# Minibinder variants against the CysO-cysteine peptidase

Our target is the bacterial CysO-cysteine peptidase.

Target sequence: MVTIKREHWQALVDHARSEAPNECCGYMRLADGRVEEVFPAENIRRSPYGYELGFKDLMAANELEDQGFGVAIYHSHPRSPAEPSQTDINLANYPNWLQVIVSLADPERPVVRAFWINGGEVREEPLAIDDG

Starting minibinder: MRRRRYSLGELIARVFAIFALNPRRATDRNVKAIARRLVELEGSREAFVAYLVSLGFSPPFAESAYDVYMEMPEEHRRAALR

The two are predicted to dock like this:
Amino acid sequence: MVTIKREHWQALVDHARSEAPNECCGYMRLADGRVEEVFPAENIRRSPYGYELGFKDLMAANELEDQGFGVAIYHSHPRSPAEPSQTDINLANYPNWLQVIVSLADPERPVVRAFWINGGEVREEPLAIDDG
Amino acid sequence: MRRRRYSLGELIARVFAIFALNPRRATDRNVKAIARRLVELEGSREAFVAYLVSLGFSPPFAESAYDVYMEMPEEHRRAALR
């Protein structure tokens, strides 16, 4: 299970809303199963149908992993559910990084879910808000 | 308690190895091989970018990577050759 503070959960939703109808993306630092910081990034694909982190952001995310933190990559689905698409599964190149999806399919009820995607296989990681 | 930091050239090559080859093949040897290839191609934006595209990266990503790479001091770019 991964926990996320309300403020970080809201940051993901706000970013997704600000970029709609395009997909947003970014990465997050994890420590001990907890989201510690959210790093919004530019989606260099600039598309409602996919996302791509730029080189600088991928370097920064890799640096976090080299420092011993967990890493999550997030992106949004402006019109589809918070489930990996077949495209997301086929293009998953981050076997050690948690995949987080923000759905605005219901704009009044955003959904955030997390998944491990390895070799075409998908496993959901429970994500809980820590309102602490 | 930070781990050993890589030079920027090694970080670039590591990113390419992880995302182009897959995690099992992103060994130190493969990272250094990619870094050496990048040094060989650095004199030509077209060749450097084409190489990254052949590894599966998008053209915008590859152009951005070349810009960052060429802003590094030469000593840092060539660190993987030693």
């Amino acid at each position: 299970m991964v926990t996320i503070k309300r403020e970080h959960w809201q940051a993901l939703v706000d970013h997704a809303r600000s970029e709609a109808p395009n997909e947003c993306c970014g990465y997050m630092r994890l420590a001990d199963g907890r989201v510690e910081e959210v790093f919004p990034a530019e989606n260099i694909r600039r598309s409602p149908y996919g996302y791509e982190l730029g080189f600088k952001d991928l370097m920064a995310a890799n640096e976090l992993e080299d420092q011993g933190f967990g890493v999550a990559i997030y992106h949004s689905h402006p019109r589809s559910p918070a489930e990996p698409s077949q495209t997301d599964i086929n293009l998953a190149n981050y076997p050690n990084w948690l995949q987080v999806i923000v759905s605005l399919a219901d704009p009044e009820r955003p959904v955030v879910r997390a998944f491990w995607i390895n070799g075409g296989e998908v496993r959901e990681e429970p994500l809980a808000i820590d309102d602490g | 308690m930070r781990r050993r930091r890589y030079s920027l050239g090694e970080l670039i090559a590591r990113v390419f190895a992880i995302f182009a080859l897959n995690p099992r093949r992103a060994t130190d040897r493969n990272v250094k091989a990619i870094a050496r290839r990048l040094v060989e191609l650095e004199g030509s934006r077209e060749a450097f970018v084409a190489y990254l595209v052949s590894l599966g990266f998008s053209p915008p990503f590859a152009e951005s990577a070349y810009d960052v790479y060429m802003e590094m001091p030469e000593e840092h770019r060539r660190a993987a050759l030693r």

Every structure and every effect on binding here comes from computation, not from measurement.

## Helix 1, helix 4 and the loops

We begin with I12K/I18T, and predicted binding stays about the same. In the parent, the best design so far, binder residues Ile12 and Ile18 only graze the target's Phe55 and Asn93, respectively, so there may be little to lose. The variant has no reliable pose, and we keep the parent.

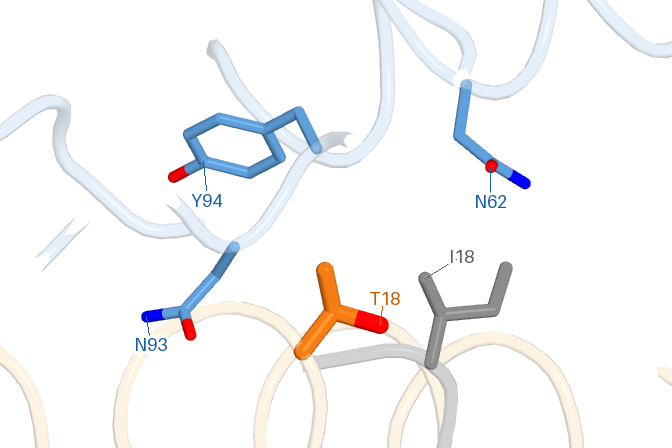
I18T near target Asn62, Asn93 and Tyr94, with the old side chain gray, the new one orange and target residues blue. Each close-up shows one of several predicted models, with close polar atoms joined by dashes; some don't hold up in repeat predictions, and the text doesn't count them.

With S64V/V68D, the modelled interaction gets weaker. On binder helix 4, Ser64 brushes target Phe55, while Val68 rests against target Phe55 and Met59. The new residues cannot be placed with confidence, but a charged aspartate is plausibly a poor partner for those greasy side chains.

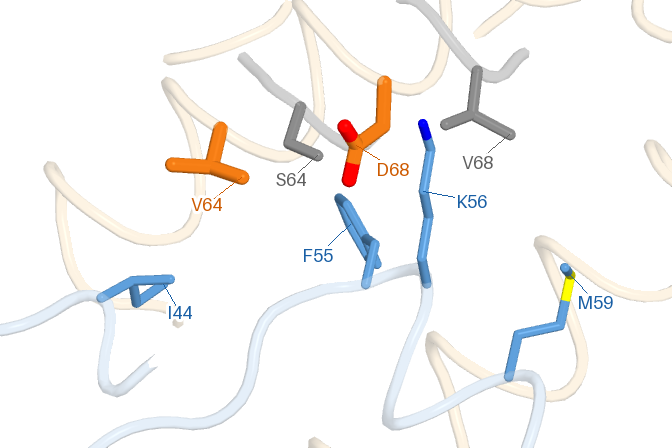
S64V/V68D with target Ile44, Phe55, Lys56 and Met59.

Next, R5L/F16L comes out level by the score. Binder loop position 5 has no consistent partner either way. On helix 1, leucine takes over the phenylalanine's packing against target Phe55, and the pose shifts. That contact apparently does not require an aromatic ring, though neither mutation is carried forward.

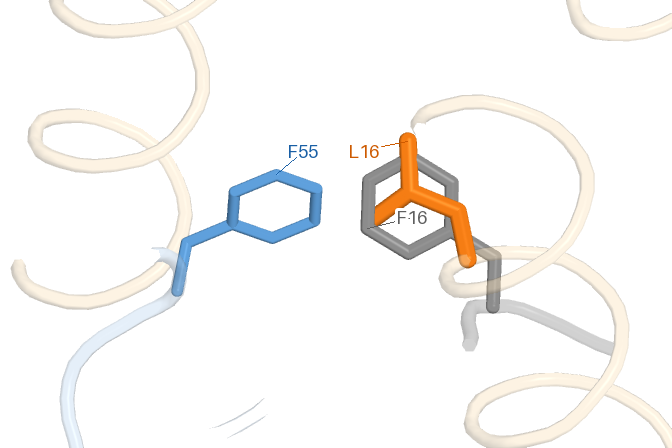
F16L beside target Phe55.

S58N, on its own, is predicted to impair binding. The binder's Ser58 sits in a loop and hydrogen-bonds to target Glu52. Asparagine can also donate a hydrogen bond, but its longer amide may not fit where the small hydroxyl does. Without a dependable pose, that remains an inference.

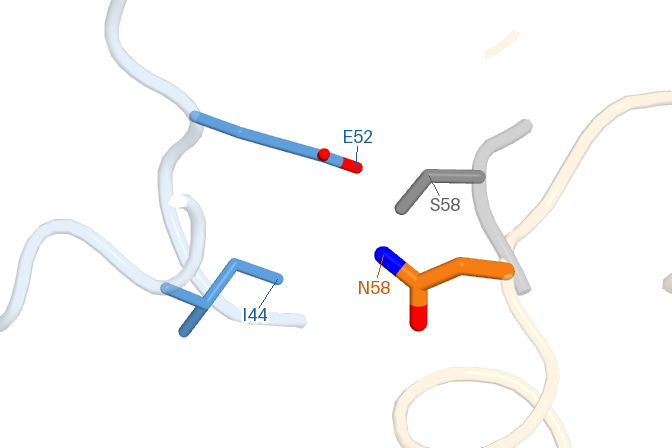
S58N with target Ile44 and Glu52.

Now take F19Y/F61I, where the modelled interface deteriorates. Binder Phe19, on helix 1, leans on target Leu58, and binder Phe61, on helix 4, spreads across target Ile44, Gly54, Phe55 and Leu58. A branched isoleucine may cover that patch poorly, but the pose is uncertain, and the added hydroxyl at 19 could also matter.

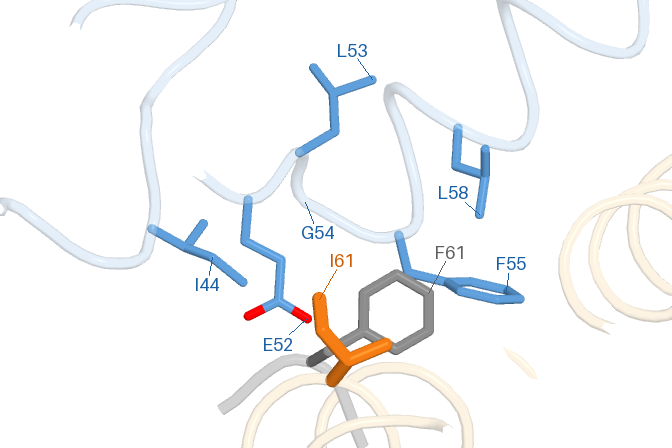
F61I among target Ile44, Gly54, Phe55 and Leu58.

A65G leaves predicted binding essentially unchanged. The methyl group of binder Ala65 lies against target Phe55, and glycine keeps only a glancing contact. This bit of helix 4 packing seems to contribute little, and the parent stays.

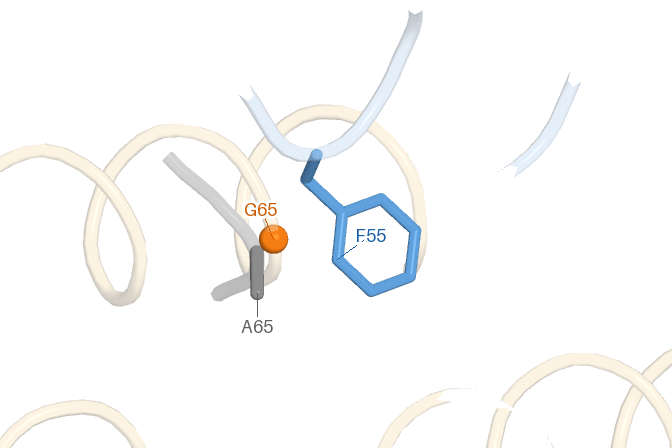
A65G next to target Phe55.

The variant L8Y/F61R is predicted to bind more weakly. Binder Leu8, on helix 1, has no stable contact to lose, whereas arginine at 61 brings a charge to the largely nonpolar patch that phenylalanine covers. That mismatch is a reasonable suspect, although we have no trustworthy pose and cannot separate the mutations.

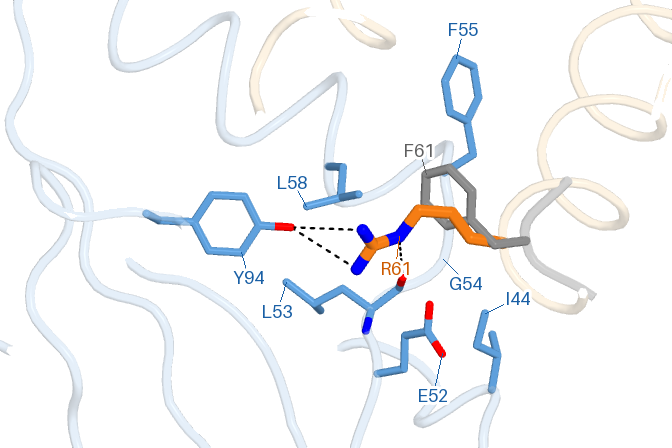
F61R with target Ile44, Glu52, Phe55, Leu58 and Tyr94.

R3Q makes no appreciable difference to the score. Arg3, in the binder's N-terminal loop, has no lasting hold on the target, which fits that indifference, although the variant's placement is uncertain.

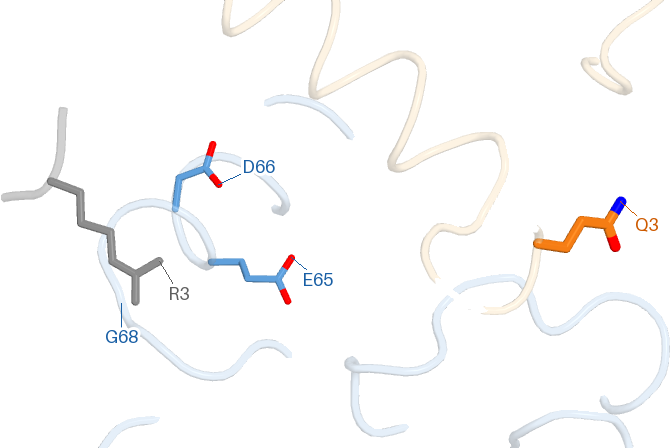
R3Q, with the variant laid onto the parent's pose, near target Glu65, Asp66 and Gly68.

With F19D/F61L, the modelled interaction holds about steady, so we keep the parent. The binder shifts: its Leu61 retains target Ile44, Gly54 and Phe55 but loses Leu58, and its position 19 trades target Leu58 for Tyr94. Leucine can thus stand in for the ring at 61, at least alongside this second mutation.

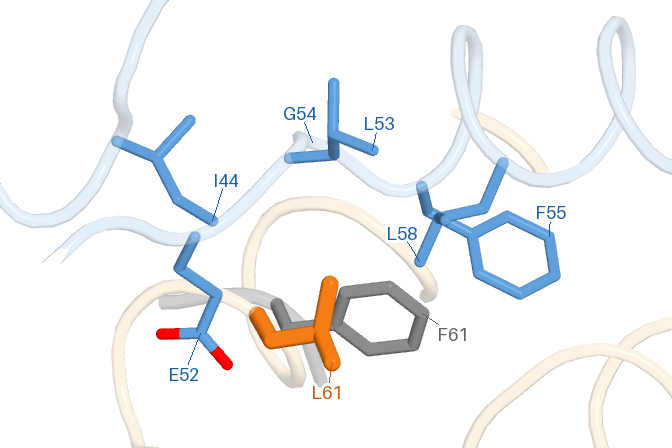
F61L among target Ile44, Gly54, Phe55 and Leu58.

F61W alone is inferior by the score. Tryptophan is aromatic too, but it is larger and differently shaped, and it may not fit where phenylalanine lies between target Ile44 and Leu58. No reliable pose emerges to confirm this. Evidently, being hydrophobic is not enough at this position.

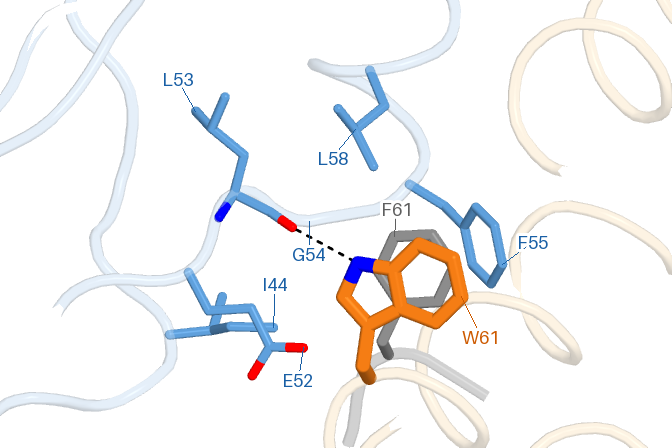
F61W with target Ile44, Gly54, Phe55 and Leu58.

## Along the target's helix and its Asn93–Tyr94 loop

L11K/F19H is predicted to bind far more tightly, and it becomes the parent. Binder Leu11 has no steady partner, whereas Lys11 forms a salt bridge with target Glu63. Binder His19 keeps the packing on target Leu58 and adds Tyr94; a polar ring may suit this border between helix and loop. The pose also shifts, bringing binder Val15 onto target Leu58 and binder Phe61 onto target Glu52. We cannot credit either mutation alone.

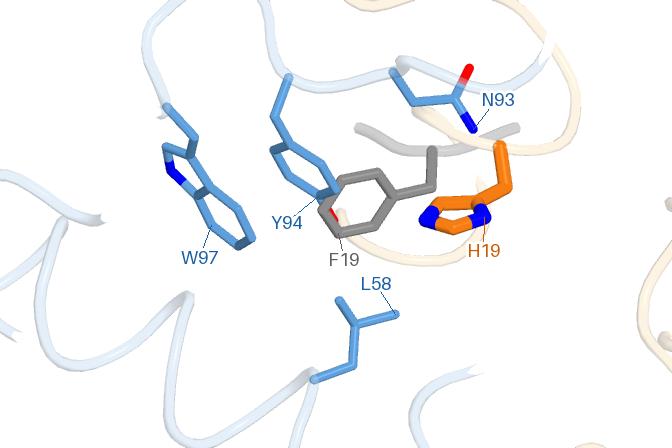
F19H with target Leu58, Asn93, Tyr94 and Trp97.

On this parent, F16M/V68A is predicted to impair binding. Binder Met16 still meets target Phe55, but Ala68 holds only target Phe55 where valine also reaches Lys56. Elsewhere, binder Ile18 and Pro23 lose their packing on target Asn93 and Pro95, respectively. A new backbone hydrogen bond between binder His19 and target Asn93, and a salt bridge between binder Glu71 and target Lys56, apparently do not make up for the losses.

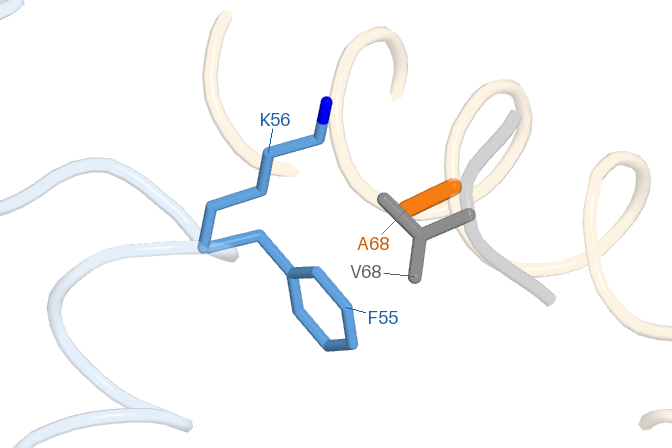
V68A beside target Phe55 and Lys56.

With L8K/K11L, the modelled interface improves, and we carry both forward. Binder position 11 gives up its salt bridge, but the restored leucine now nestles against target Met59, Asn62 and Glu63. One turn away, Lys8 skims target Met59 and Glu63, where leucine has no steady contact. Binder Tyr6 gains a backbone hydrogen bond to target Asp66, while binder Phe61 leaves target Glu52. Perhaps this arrangement adds packing while keeping a positive charge near the target's acidic residues.

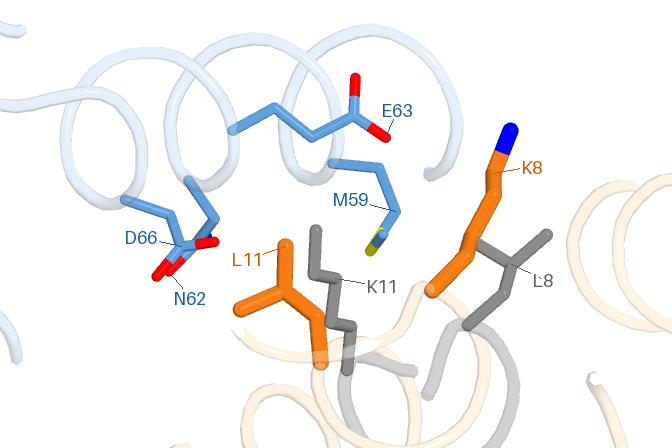
L8K/K11L with target Met59, Asn62, Glu63 and Asp66.

The modelled interaction gets weaker with I12T/F61G. Binder Ile12 by now packs against target Phe55 and Met59, and threonine keeps only Met59. Glycine at 61 replaces broad packing with faint contacts to target Ile44 and Glu52. Binder Val15, Phe57 and Ser64 pick up contacts with target Phe55, but binder Ile18 and His19 let go of target Asn93 and Tyr94, respectively. Lost hydrophobic coverage is a likely cost.

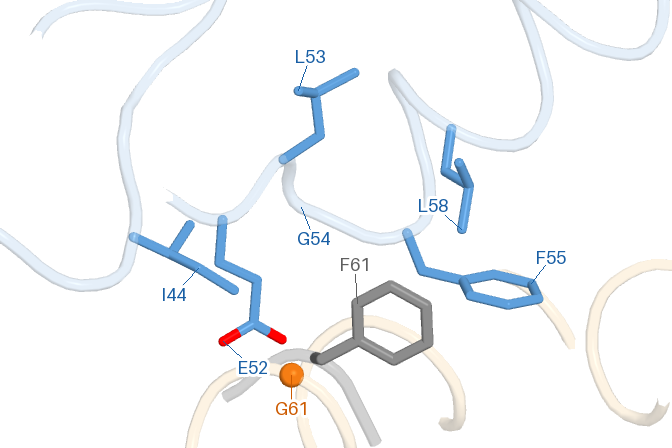
F61G with target Ile44, Glu52, Phe55 and Leu58.

Now F16L returns by itself, and it is superior by the score, giving us a new parent. Binder Leu16 only grazes target Phe55, where phenylalanine packs against it, and binder Lys8 settles onto target Met59. A smaller residue may let helix 1 seat better. Remember that this mutation is neutral alongside R5L in the starting design, so its benefit seems to depend on context.

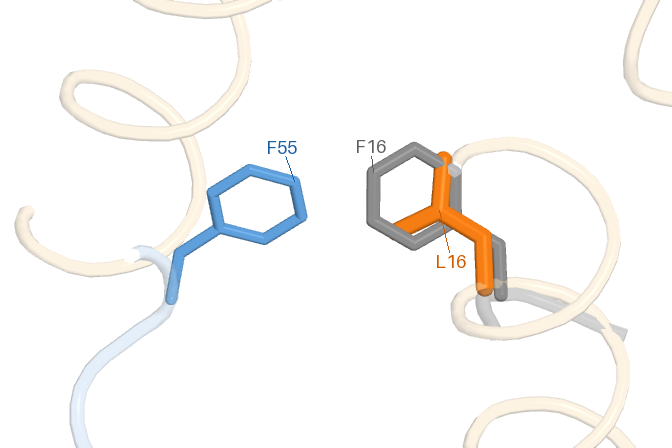
F16L next to target Phe55.

I18A/P23I is predicted to bind far more weakly. In the parent, Ile18 on helix 1 lies against target Asn93 and Tyr94, and Pro23 in the following loop also presses on target Asn93. Both replacements scarcely reach that asparagine, although binder Leu16 gains packing on target Phe55. The large drop suggests that a close fit to this target loop matters, but we cannot divide the effect between the two mutations.

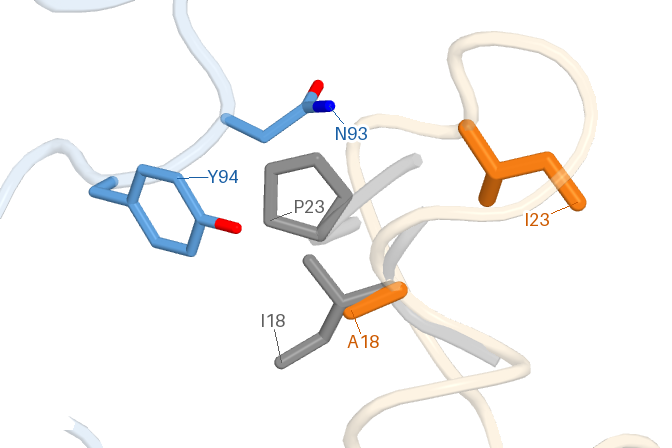
I18A/P23I with target Asn93 and Tyr94.

With R4N/H19S, the modelled interface deteriorates. Binder Arg4 only brushes target Glu63, Asp66 and Gln67, and asparagine keeps just the light touch on Asp66. Binder His19 has more to lose: it packs against target Leu58 and Tyr94 and hydrogen-bonds to that tyrosine. Serine makes only marginal contacts there, probably for lack of reach. Removing a positive charge near acidic residues could contribute too.

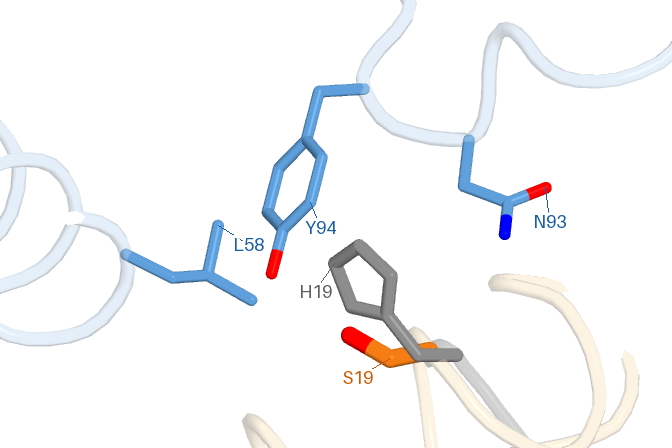
H19S with target Leu58, Asn93 and Tyr94.

## Target Phe55 and the binder's N-terminal loop

I12F/L16A is predicted to improve binding, and the pair joins the parent. Binder Phe12 covers target Phe55 and Met59, as isoleucine does, while position 16 remains at the fringe of target Phe55. Binder Val15 and Phe57 gain packing on that same ring, and binder Ser58 regains its hydrogen bond to target Glu52. In exchange, binder Val15 leaves target Met59, and binder His19 loses its packing on target Leu58 and its hydrogen bond to target Tyr94. Moving bulk from 16 to 12 may fit the helix better around target Phe55.

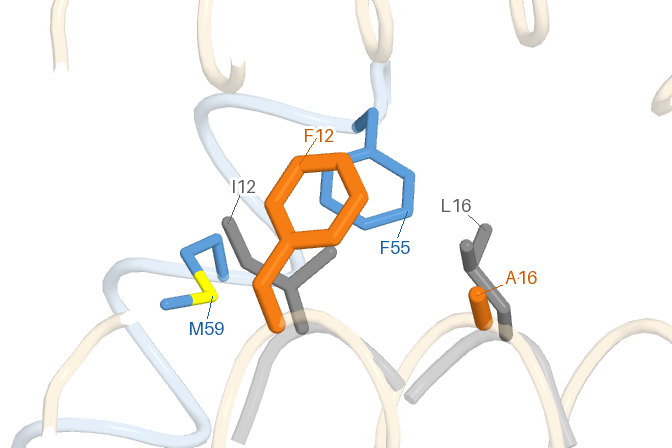
I12F/L16A with target Phe55 and Met59.

R2A/N22D is inferior by the score. Binder Arg2 lies along target Gln67, Gly68 and Phe69 and hydrogen-bonds to the backbone of that glycine; alanine keeps none of this. Binder loop position 22 loses only a faint contact with target Asn93. The arginine looks like the greater loss, though the pair does not isolate it.

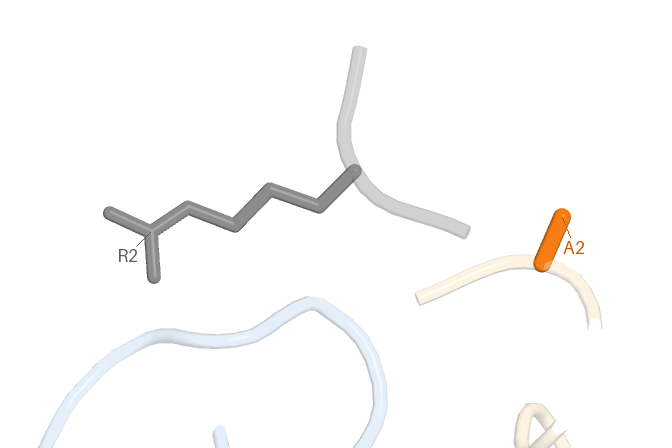
R2A, with the old binder laid onto the new pose and no target residue close enough to draw.

## What this target wants from a binder

The best design overall carries L8K/I12F/F16A/F19H, with Leu11 restored, and is predicted to bind far more tightly than the start, in a confidently modelled pose.

Its sequence: MRRRRYSKGELFARVAAIHALNPRRATDRNVKAIARRLVELEGSREAFVAYLVSLGFSPPFAESAYDVYMEMPEEHRRAALR

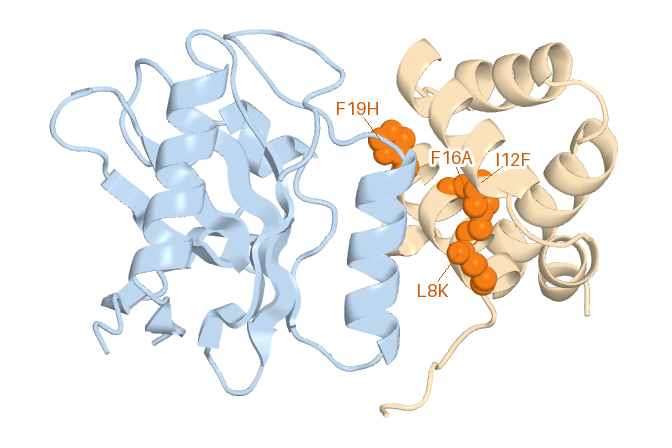
The whole final complex, with the target pale blue, the binder pale orange and side chains that differ from the start as orange spheres.

The predictions favor a hydrophobic collar around target Phe55, made of binder Phe12, Val15, Phe57, Phe61, Ala65 and Val68. At 61 they favor phenylalanine, which spans target Ile44 to Leu58, with leucine tolerated in one pairing. On helix 1, they favor a large ring at 12 together with a small residue at 16.

Farther along the target's helix, they favor binder Leu11 for packing and binder Lys8, which in the final model forms a salt bridge with target Glu63. Against the target's Asn93–Tyr94 loop, they favor the nonpolar pair of binder Ile18 and Pro23. Nearby, histidine is the preferred residue at binder position 19, although it is never tested alone and is not among the final model's main contacts.

At the edges, the preferred contacts are polar. Binder Ser58 offers a small hydroxyl to target Glu52, binder Ser64 and Arg2 hydrogen-bond to the target's backbone, and binder Arg5 and Tyr6 make backbone hydrogen bonds with target Asp66.

What should we avoid? Single mutations argue against tryptophan at binder position 61 and asparagine at 58. Paired mutations argue, less directly, against charge at 61 or 68, isoleucine or glycine at 61, and trimming the side chains at 2, 12, 19 or 68. Most strongly, the predictions warn against giving up binder Ile18 and Pro23 together.